Biochemist: This site on yeast SYT1, an Arf guanine nucleotide exchange factor, mixes greasy helical surfaces with acidic side chains. How does an antibody Fv cover the first without burying the second unpaired?

The target sequence is: SRRSSSIVNALSSFVNLRSSSLSSSRQQHLQQQQQLQQKLDVSLEDLPPVPAPEFSDSCKDFLIKLAPYGKFIGIILTEKDDEFKKNCLNYLLTNCFEFKNDPLDIALRKLLMFLELPKETQQIDRLIMAFSFAYYKAQKSYSKKKGIECPWSNADQVYFIAFSLLMLHTDYFNPNNKSKMTKHDFVDLVHNDKYSGGNEIPMAVLTYFYENVTAK

The starting Fv is: VH: EVQLVQSGAEVKKPGASVKVSCKASGYTFKGYWIHWVRQAPGQGLEWIGGINPSWGTTKYRQKFQGRVTMTADTSTSTVYMELSSLRSEDTAVYYCARETHTWFSGTSPYGMDVWGQGTLVTVSS VL: DVQVTQSPSSLSASVGDRVTITCRSSQSLLYYSGYTYLSWYLHKPGKAPQLLIYEVSNRFSGVPDRFSGSGSGTDFTLTISSLQPEDFATYYCMQSRQLPYTFGQGTKVEIK

Structure prediction before any mutation:
């Protein structure tokens, strides 16, 4: 359905952000993307030095400059605790992704299809936090428009669950892991949370998440 | 009923190694970072490092890098800290402690809510 | 590394006194998340440290309401509104914004 093709919409939104740039910039971007796609094992260190933001740059202006870096944009925007880059990341996630009618596990999968997950733990934290705020805002706005209650209490709750799903996936699919987290362990871990509202998530929803994450 | 129970006191000579255990119970072991903190006589608290049993990730304070190894055994819900090339200044009470929250990659604003009872390690000639 | 410095290093007080301990960080402890990564611990000889306050001002479960925390950015305060006999201990602040985690040097609260 429309939700399963939301990846195409996210690509379109990202292209629309770029389509407001000059024709010469568009051509230059396409050439750089082709060069990156020709390298099976391209790392960020292999690419040209990341441009610094200019004083007059809006978030959109800077994101256009980052377009040639493709999947590495998330890593670049989370490298340091930087307010401007945080705002750029929020802009990207709000304007280039559509999350309004997605379950959290699907929305997270969409994010990671287009952005490479950083390896450094503080960068992972910044990316998933930004995603969680954008997701929560989209869900809340959609719920209000439909006249229904938002299923999420706040963005911190979304963050806790999103990060729990990442942890579960990493644990379950690590080939060196001899003792995988069971459904009961996962549910207990989340449901016993007293700080971020994990205890408010229905058991059936947690079961749904476990089964979907571990099925792949 | 959440508990961290540590192994007993140790007396070691300089140059030896010590391995302290920390057995967790009453909660889902894999979901929480475990940190090690020590206090030498007359000194304050000093963070040594931590381990995430879910990912096997360890982080060590630089001064202990190369001398400390932290491991986890998920089948027994036990974390171990091994400190090698012991010196007299390593004489301290060693504590294991759990993050207050289940996890946030890297750091947590919630602190460390459950502590082991401490293990005295004495290094003397 | 982020340095945290406590003041005073020690103090003498009587039961019923108001006690104030300060903690100053070399960097802001406010993080991307909007949280401030500062916690307070109580430590008595022969016992493990006990969490008192997390995220600047939130009392941990079971902590009496005479304990309060405040502050922002780089400057933080632990206040004991009316000191009780069981409150004579050493108090530590800790930053957890980045690794390595670092503690203040401690503030010993002694009976006058």
């Amino acid at each position: 359905s429309r939700r399963s093709s939301s990846i195409v919409n996210a690509l379109s939104s990202f292209v629309n952000l770029r389509s407001s740039s000059l024709s010469s910039s568009r051509q230059q971007h396409l050439q750089q993307q082709q060069q990156l796609q020709q390298k099976l094992d391209v790392s960020l260190e292999d690419l040209p030095p990341v441009p610094a933001p200019e004083f007059s740059d809006s978030c959109k202006d800077f994101l256009i400059k980052l377009a040639p870096y493709g999947k590495f944009i998330g890593i670049i925007l989370t490298e340091k605790d930087d307010e401007f880059k945080k705002n750029c990341l929020n802009y990207l996630l709000t304007n280039c992704f559509e999350f309004k009618n997605d379950p959290l596990d699907i929305a997270l999968r969409k994010l990671l299809m287009f952005l490479e997950l950083p390896k450094e733990t503080q960068q992972i934290d910044r990316l998933i936090m930004a995603f969680s705020f954008a997701y929560y805002k989209a869900q809340k706005s959609y719920s209000k428009k439909k006249g229904i209650e938002c299923p999420w209490s706040n963005a911190d709750q979304v963050y806790f669950i999103a990060f729990s799903l990442l942890m579960l996936h990493t644990d379950y699919f690590n080939p060196n892991n001899k003792s995988k987290m069971t459904k009961h362990d996962f549910v207990d871990l989340v449901h016993n949370d007293k700080y971020s509202g994990g205890n408010e998530i229905p058991m059936a929803v947690l079961t749904y998440f476990y089964e979907n994450v571990t099925a792949k | 009923e959440v508990q961290l129970v540590q192994s007993g006191a140790e007396v070691k000579k300089p140059g030896a190694s010590v391995k302290v255990s920390c057995k967790a119970s009453g909660y889902t072991f894999k979901g929480y970072w475990i940190h090690w903190v020590r206090q030498a006589p007359g000194q304050g608290l000093e963070w040594i490092g931590g381990i995430n049993p879910s990912w096997g990730t360890t982080k060590y304070r630089q001064k202990f890098q190369g001398r400390v190894t932290m491991t986890a055994d998920t089948s027994t819900s036990t974390v171990y800290m091994e400190l090698s090339s012991l010196r007299s200044e390593d004489t301290a009470v060693y504590y294991c402690a759990r993050e207050t929250h289940t996890w946030f990659s890297g750091t947590s604003p919630y602190g460390m809510d459950v502590w082991g009872q401490g293990t005295l390690v004495t290094v003397s000639s | 590394d982020v340095q945290v410095t406590q003041s005073p290093s020690s103090l003498s007080a009587s039961v019923g006194d108001r006690v104030t301990i300060t903690c100053r960080s070399s960097q802001s402890l406010l993080y991307y998340s909007g949280y401030t990564y500062l916690s307070w611990y109580l430590h008595k000889p022969g016992k493990a440290p006990q969490l008192l306050i997390y995220e600047v001002s939130n009392r941990f479960s079971g902590v009496p309401d005479r304990f309060s925390g405040s502050g922002s950015g780089t400057d933080f305060t632990l206040t004991i509104s009316s000191l009780q006999p069981e409150d004579f201990a050493t108090y530590y602040c800790m930053q957890s914004r980045q690794l390595p985690y670092t503690f203040g040097q401690g503030t010993k609260v002694e009976i006058k």

Structural biologist: All the structures and binding effects here are computed predictions, not measurements. Numbering is sequential along each chain, with no antibody scheme.

Biochemist: Would light-chain R97N+Q98Y be preferred over the starting design?

Structural biologist: Probably not; the start is predicted to bind better, so it stays. Light-chain Arg97 pairs with target Asp81, and neutral asparagine finds no stable partner. Light-chain position 98 only grazes target Gln122 either way. The lost salt bridge is a plausible cause, though the pose also shifts.

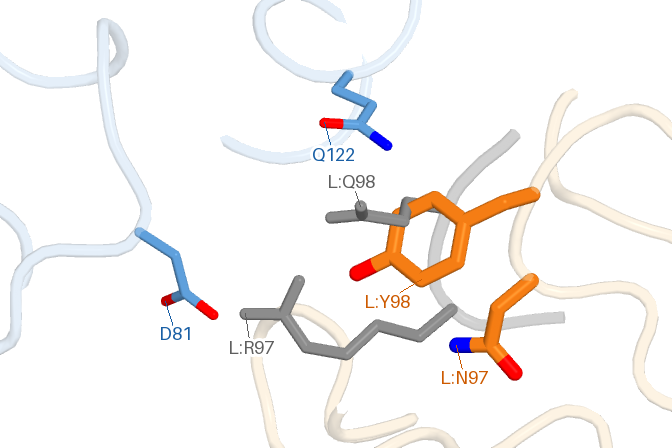
Light-chain R97N+Q98Y near target Asp81 and Gln122, with old side chains gray, new ones orange and target residues blue. In every panel, a dashed line is a polar contact in that particular model; a bond that most other predictions lack is treated as absent in the text.

Biochemist: True or false: with heavy-chain H101Q + light-chain R97N, the antibody no longer binds as well.

Structural biologist: True, predicted binding falls, and the start stays. In CDR-H3, glutamine still lies against target Phe160 but lacks histidine's hydrogen bonds to target Asp193 and Ser196. The bridge to target Asp81 goes again and the pose moves, so neither substitution can be blamed alone.

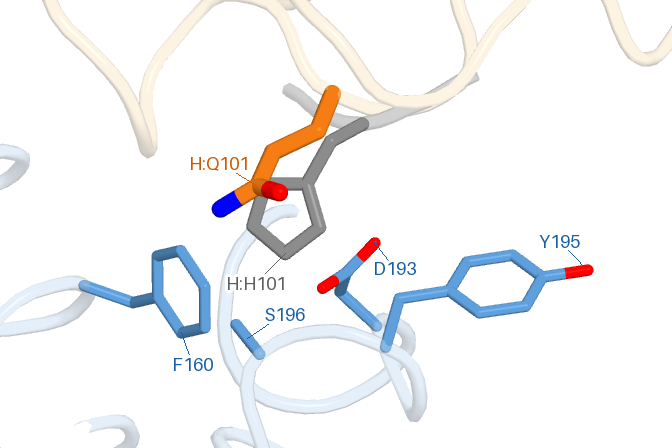
Heavy-chain H101Q beside target Phe160, Asp193, Tyr195 and Ser196.

Biochemist: Is the light-chain Y54M candidate a stronger or weaker binder?

Structural biologist: Neither; it is modelled about on par and is not kept. This framework position rests against target Tyr195 with either side chain, suggesting that methionine can supply the ring's nonpolar contact.

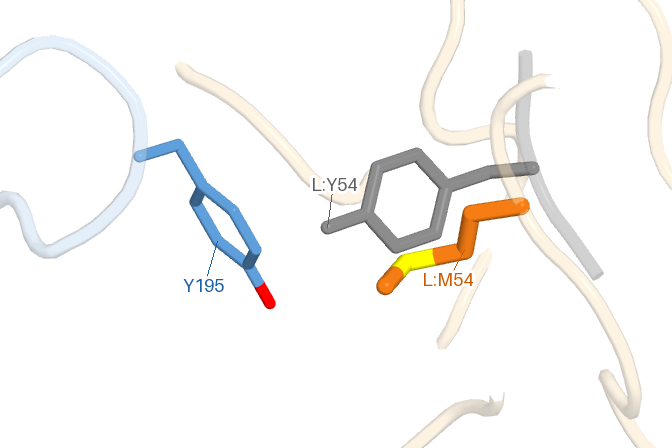
Light-chain Y54M beside target Tyr195.

Biochemist: What's the binding outcome of heavy-chain H101R + light-chain S33Y?

Structural biologist: A predicted improvement, making this the best design so far. Heavy-chain Arg101 keeps the contact with target Phe160 and the hydrogen bond to Ser196, while its long, cationic side chain adds a salt bridge to target Asp156. In CDR-L1, serine touches only target Met129, whereas tyrosine also reaches Lys86, Ala130 and Phe133. Charge pairing and broader coverage may both contribute.

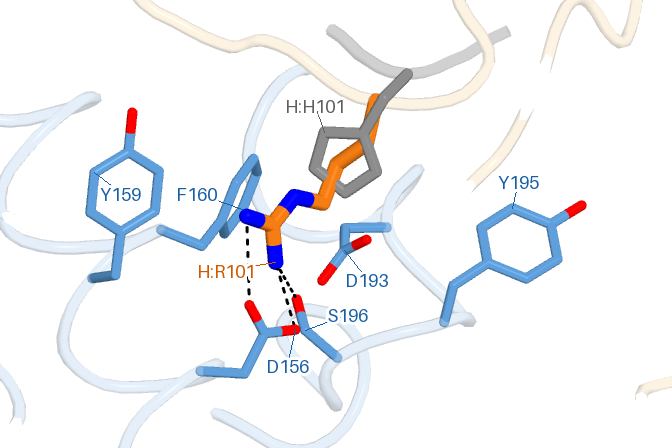
Heavy-chain H101R among target Asp156, Phe160, Asp193 and Ser196.

Biochemist: On that background, is heavy-chain Y27H harmful or helpful?

Structural biologist: Roughly neutral in the prediction, so tyrosine stays. Histidine sits more closely against target Asp188, but neighbouring heavy-chain Thr28 loses hydrogen bonds with target Asp185 and Asp188, which may cancel any gain.

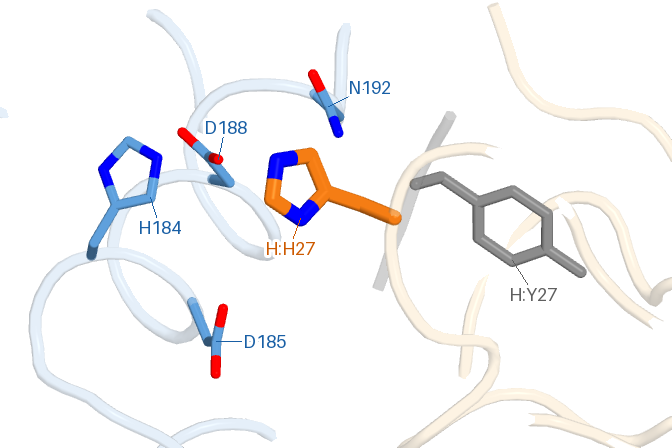
Heavy-chain Y27H near target His184, Asp185, Asp188 and Asn192.

Biochemist: Would heavy-chain K30M+S105A be preferred over the best design so far?

Structural biologist: No, neither design is expected to bind better, and the pair is dropped. Methionine gives up lysine's salt bridge to target Asp171 and hydrogen bonds to Asn177 and Ser179, touching target Arg3 instead. Alanine stays against target Gln122 and Asp125 without serine's hydrogen bond. New CDR-H2 contacts with target Arg3 and Thr121 may compensate.

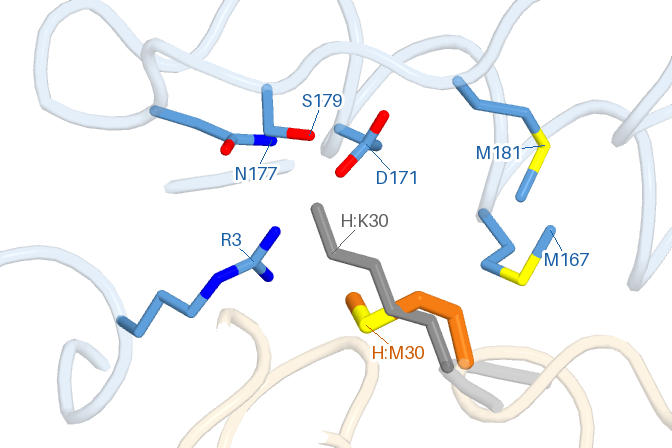
Heavy-chain K30M with target Arg3, Asp171, Asn177 and Ser179.

Biochemist: True or false: heavy-chain T102P+S105G weakens binding.

Structural biologist: False; it is predicted to bind better, and both substitutions carry forward. Threonine contacts target Phe163, while proline meets target Phe160 and Leu189. Glycine gives up serine's contacts with target Gln122 and Asp125. Proline restricts a backbone and glycine frees it, so together they may seat CDR-H3 more comfortably, but their effects are not separated.

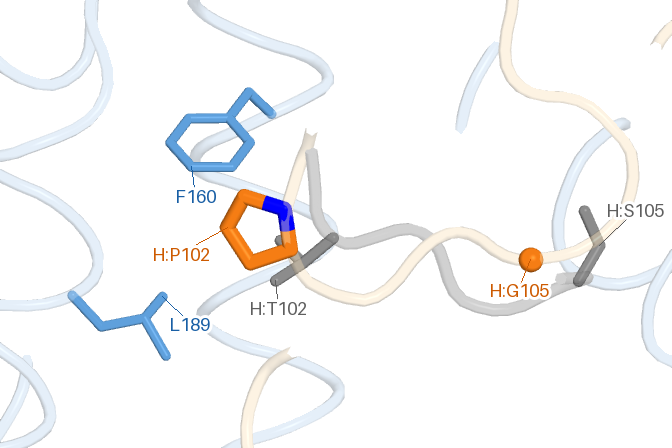
Heavy-chain T102P+S105G near target Phe160 and Leu189, with the old binder laid onto the new pose.

Biochemist: Does heavy-chain G105S + light-chain Y33W make a stronger or weaker binder?

Structural biologist: Slightly weaker, as computed, so neither is kept. The restored serine touches target Phe160, and tryptophan extends beyond target Met129 and Phe133 to Lys86, Asn90 and Ala130. However, the pose shifts and contacts with target Thr170 and Asp171 disappear. The added bulk may improve local coverage at the expense of overall fit.

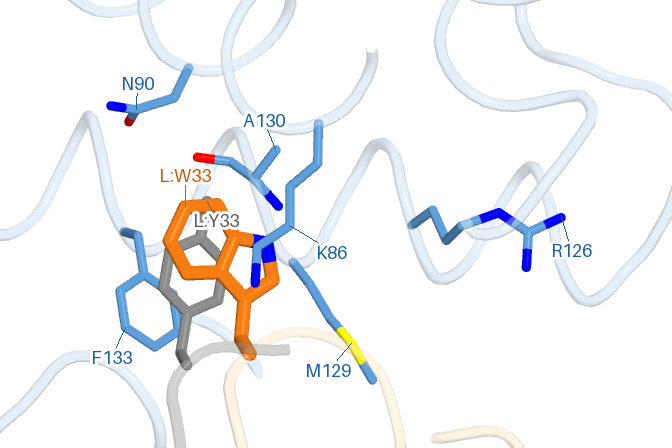
Light-chain Y33W among target Lys86, Asn90, Met129, Ala130 and Phe133.

Biochemist: What does heavy-chain W103V do to binding?

Structural biologist: No meaningful shift is predicted, and it is not adopted. Tryptophan touches target Phe163, Ser164, Met167, Met181 and Leu189, while valine merely brushes Phe163. Its loop neighbours gain contacts with target Met167 and Thr121, perhaps offsetting the missing ring.

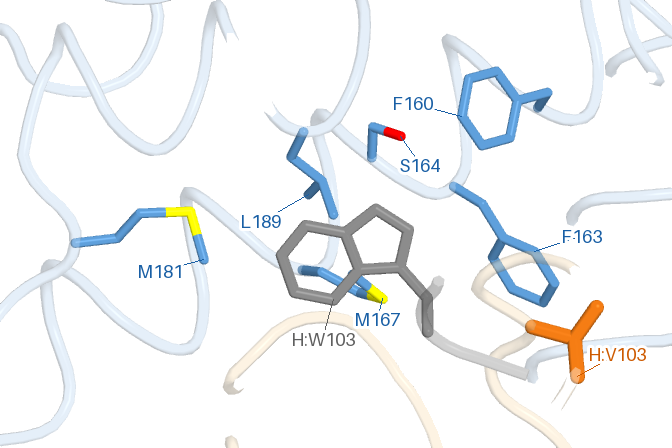
Heavy-chain W103V with target Phe163, Ser164, Met167, Met181 and Leu189.

Biochemist: Does heavy-chain G31K help or harm the complex?

Structural biologist: Neither, by the prediction, so glycine stays. Where glycine only skims target Met181 and Leu189, lysine lies against both and pairs with target Asp171. But heavy-chain Lys30 loses that same partner, and the shifted pose puts the new charge near target Arg26. It looks like a trade.

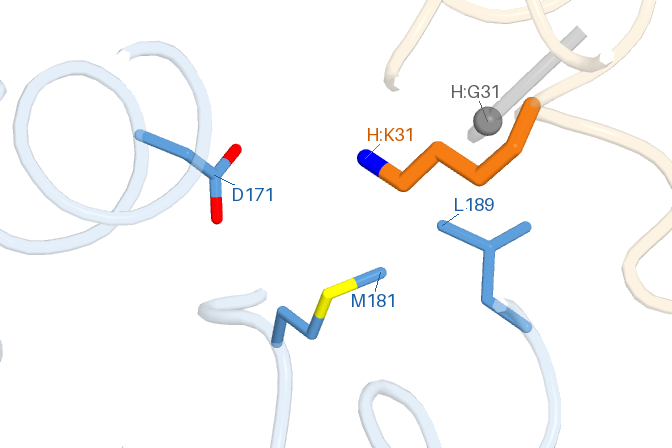
Heavy-chain G31K beside target Asp171, Met181 and Leu189.

Biochemist: Would the heavy-chain W103T candidate be preferred for engaging the target?

Structural biologist: Yes, it is predicted to bind far better and becomes the best design so far. Threonine exchanges tryptophan's broad contacts for one with target Tyr159. Elsewhere, heavy-chain Thr28 gains a hydrogen bond to target Asp188, and heavy-chain Trp55 reaches target Ile7. Shrinking alone cannot be the reason, because similarly sized valine is neutral. Threonine's polarity may suit this loop better, but the contacts do not explain so large a gain.

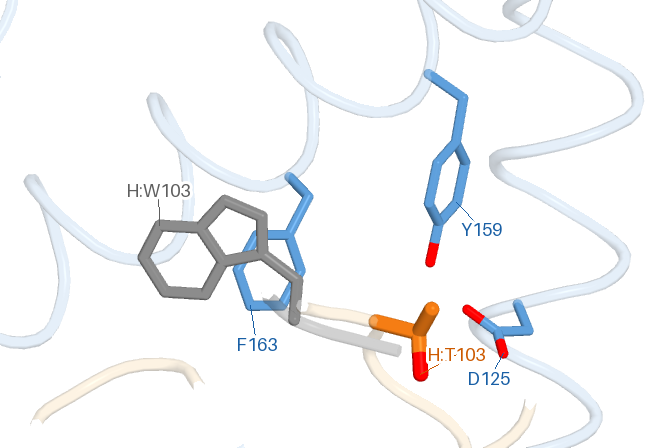
Heavy-chain W103T near target Asp125, Tyr159 and Phe163, with the old binder laid onto the new pose.

Biochemist: True or false: adding heavy-chain K30G leaves it binding less well.

Structural biologist: False; it is modelled to bind just as well, though lysine is retained. Glycine loses the bridge to target Asp171 and the hydrogen bond to the Ser179 backbone, and hardly reaches target Met167. Those polar links may barely repay the cost of shedding water.

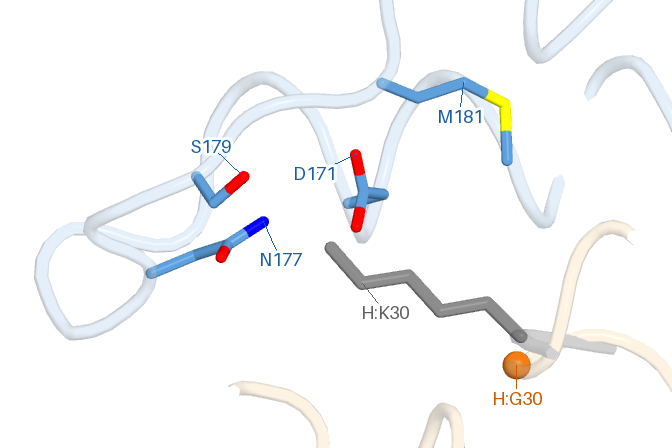
Heavy-chain K30G near target Asp171, Asn177, Ser179 and Met181.

Biochemist: Is the heavy-chain Y27R candidate stronger or weaker?

Structural biologist: About level in predicted binding, so it is set aside. Tyrosine scarcely meets target Asp188 and Asn192, whereas arginine makes a salt bridge to the first and a hydrogen bond to the second. Heavy-chain Thr28 meanwhile loses contacts with target Asp188 and Leu189, so these neighbours may compete.

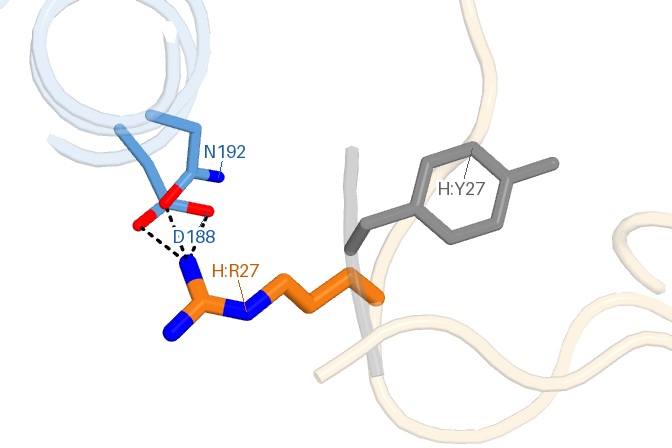
Heavy-chain Y27R beside target Asp188 and Asn192.

Biochemist: What's the outcome of heavy-chain K30Y?

Structural biologist: No appreciable change in computed binding, and it is not kept. Tyrosine leans on target Met181 in place of lysine's links to target Asp171 and Ser179, again suggesting a tolerant position.

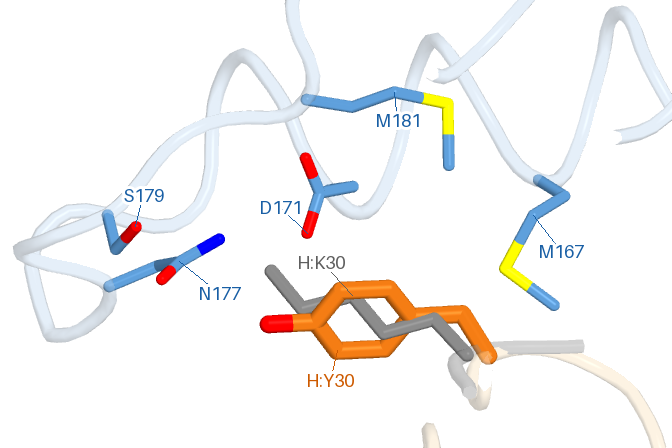
Heavy-chain K30Y with target Asp171, Ser179 and Met181.

Biochemist: Which design is best overall?

Structural biologist: The one carrying heavy-chain H101R+T102P+W103T+S105G and light-chain S33Y. It is predicted to bind far better than the start, with a confidently modelled interface.

Its sequence is: VH: EVQLVQSGAEVKKPGASVKVSCKASGYTFKGYWIHWVRQAPGQGLEWIGGINPSWGTTKYRQKFQGRVTMTADTSTSTVYMELSSLRSEDTAVYYCARETRPTFGGTSPYGMDVWGQGTLVTVSS VL: DVQVTQSPSSLSASVGDRVTITCRSSQSLLYYYGYTYLSWYLHKPGKAPQLLIYEVSNRFSGVPDRFSGSGSGTDFTLTISSLQPEDFATYYCMQSRQLPYTFGQGTKVEIK

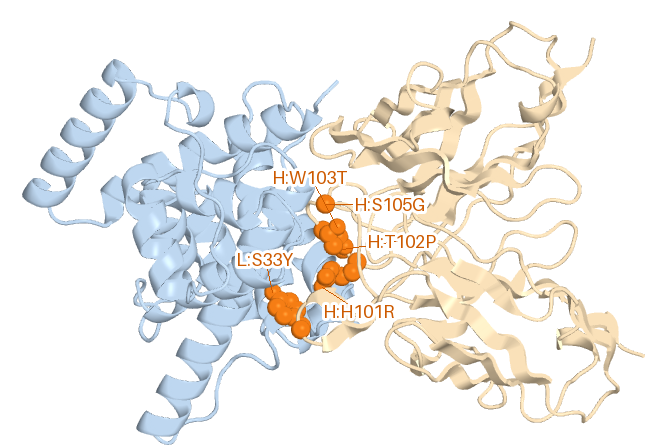
The whole final complex, with the target pale blue, the binder pale orange and side chains that differ from the start as orange spheres.

Biochemist: So what does this target want from a binder?

Structural biologist: The predictions favor a CDR-H3 that serves both acid and aromatic neighbours. Heavy-chain Arg101 pairs with target Asp156, while heavy-chain Pro102 and small, polar Thr103 meet target Tyr159, Phe160 and Phe163. In the final model, heavy-chain Phe104 and Trp55 cover hydrophobic helical surface, and the heavy-chain Gly105 backbone hydrogen-bonds to target Gln122 and Asp125. Light-chain Tyr33 covers target Met129 and Phe133, and light-chain Arg97 is probably worth keeping opposite target Asp81. Of the adopted substitutions, only heavy-chain W103T shows its benefit alone.

Heavy-chain positions 27, 30 and 31 and light-chain position 54 tolerate the alternatives tried without predicted gain. The predictions disfavor stripping the polar contacts from heavy-chain 101 and light-chain 97 together and, slightly, enlarging heavy-chain 105 and light-chain 33 together. They give little reward for a new contact that displaces a neighbour's.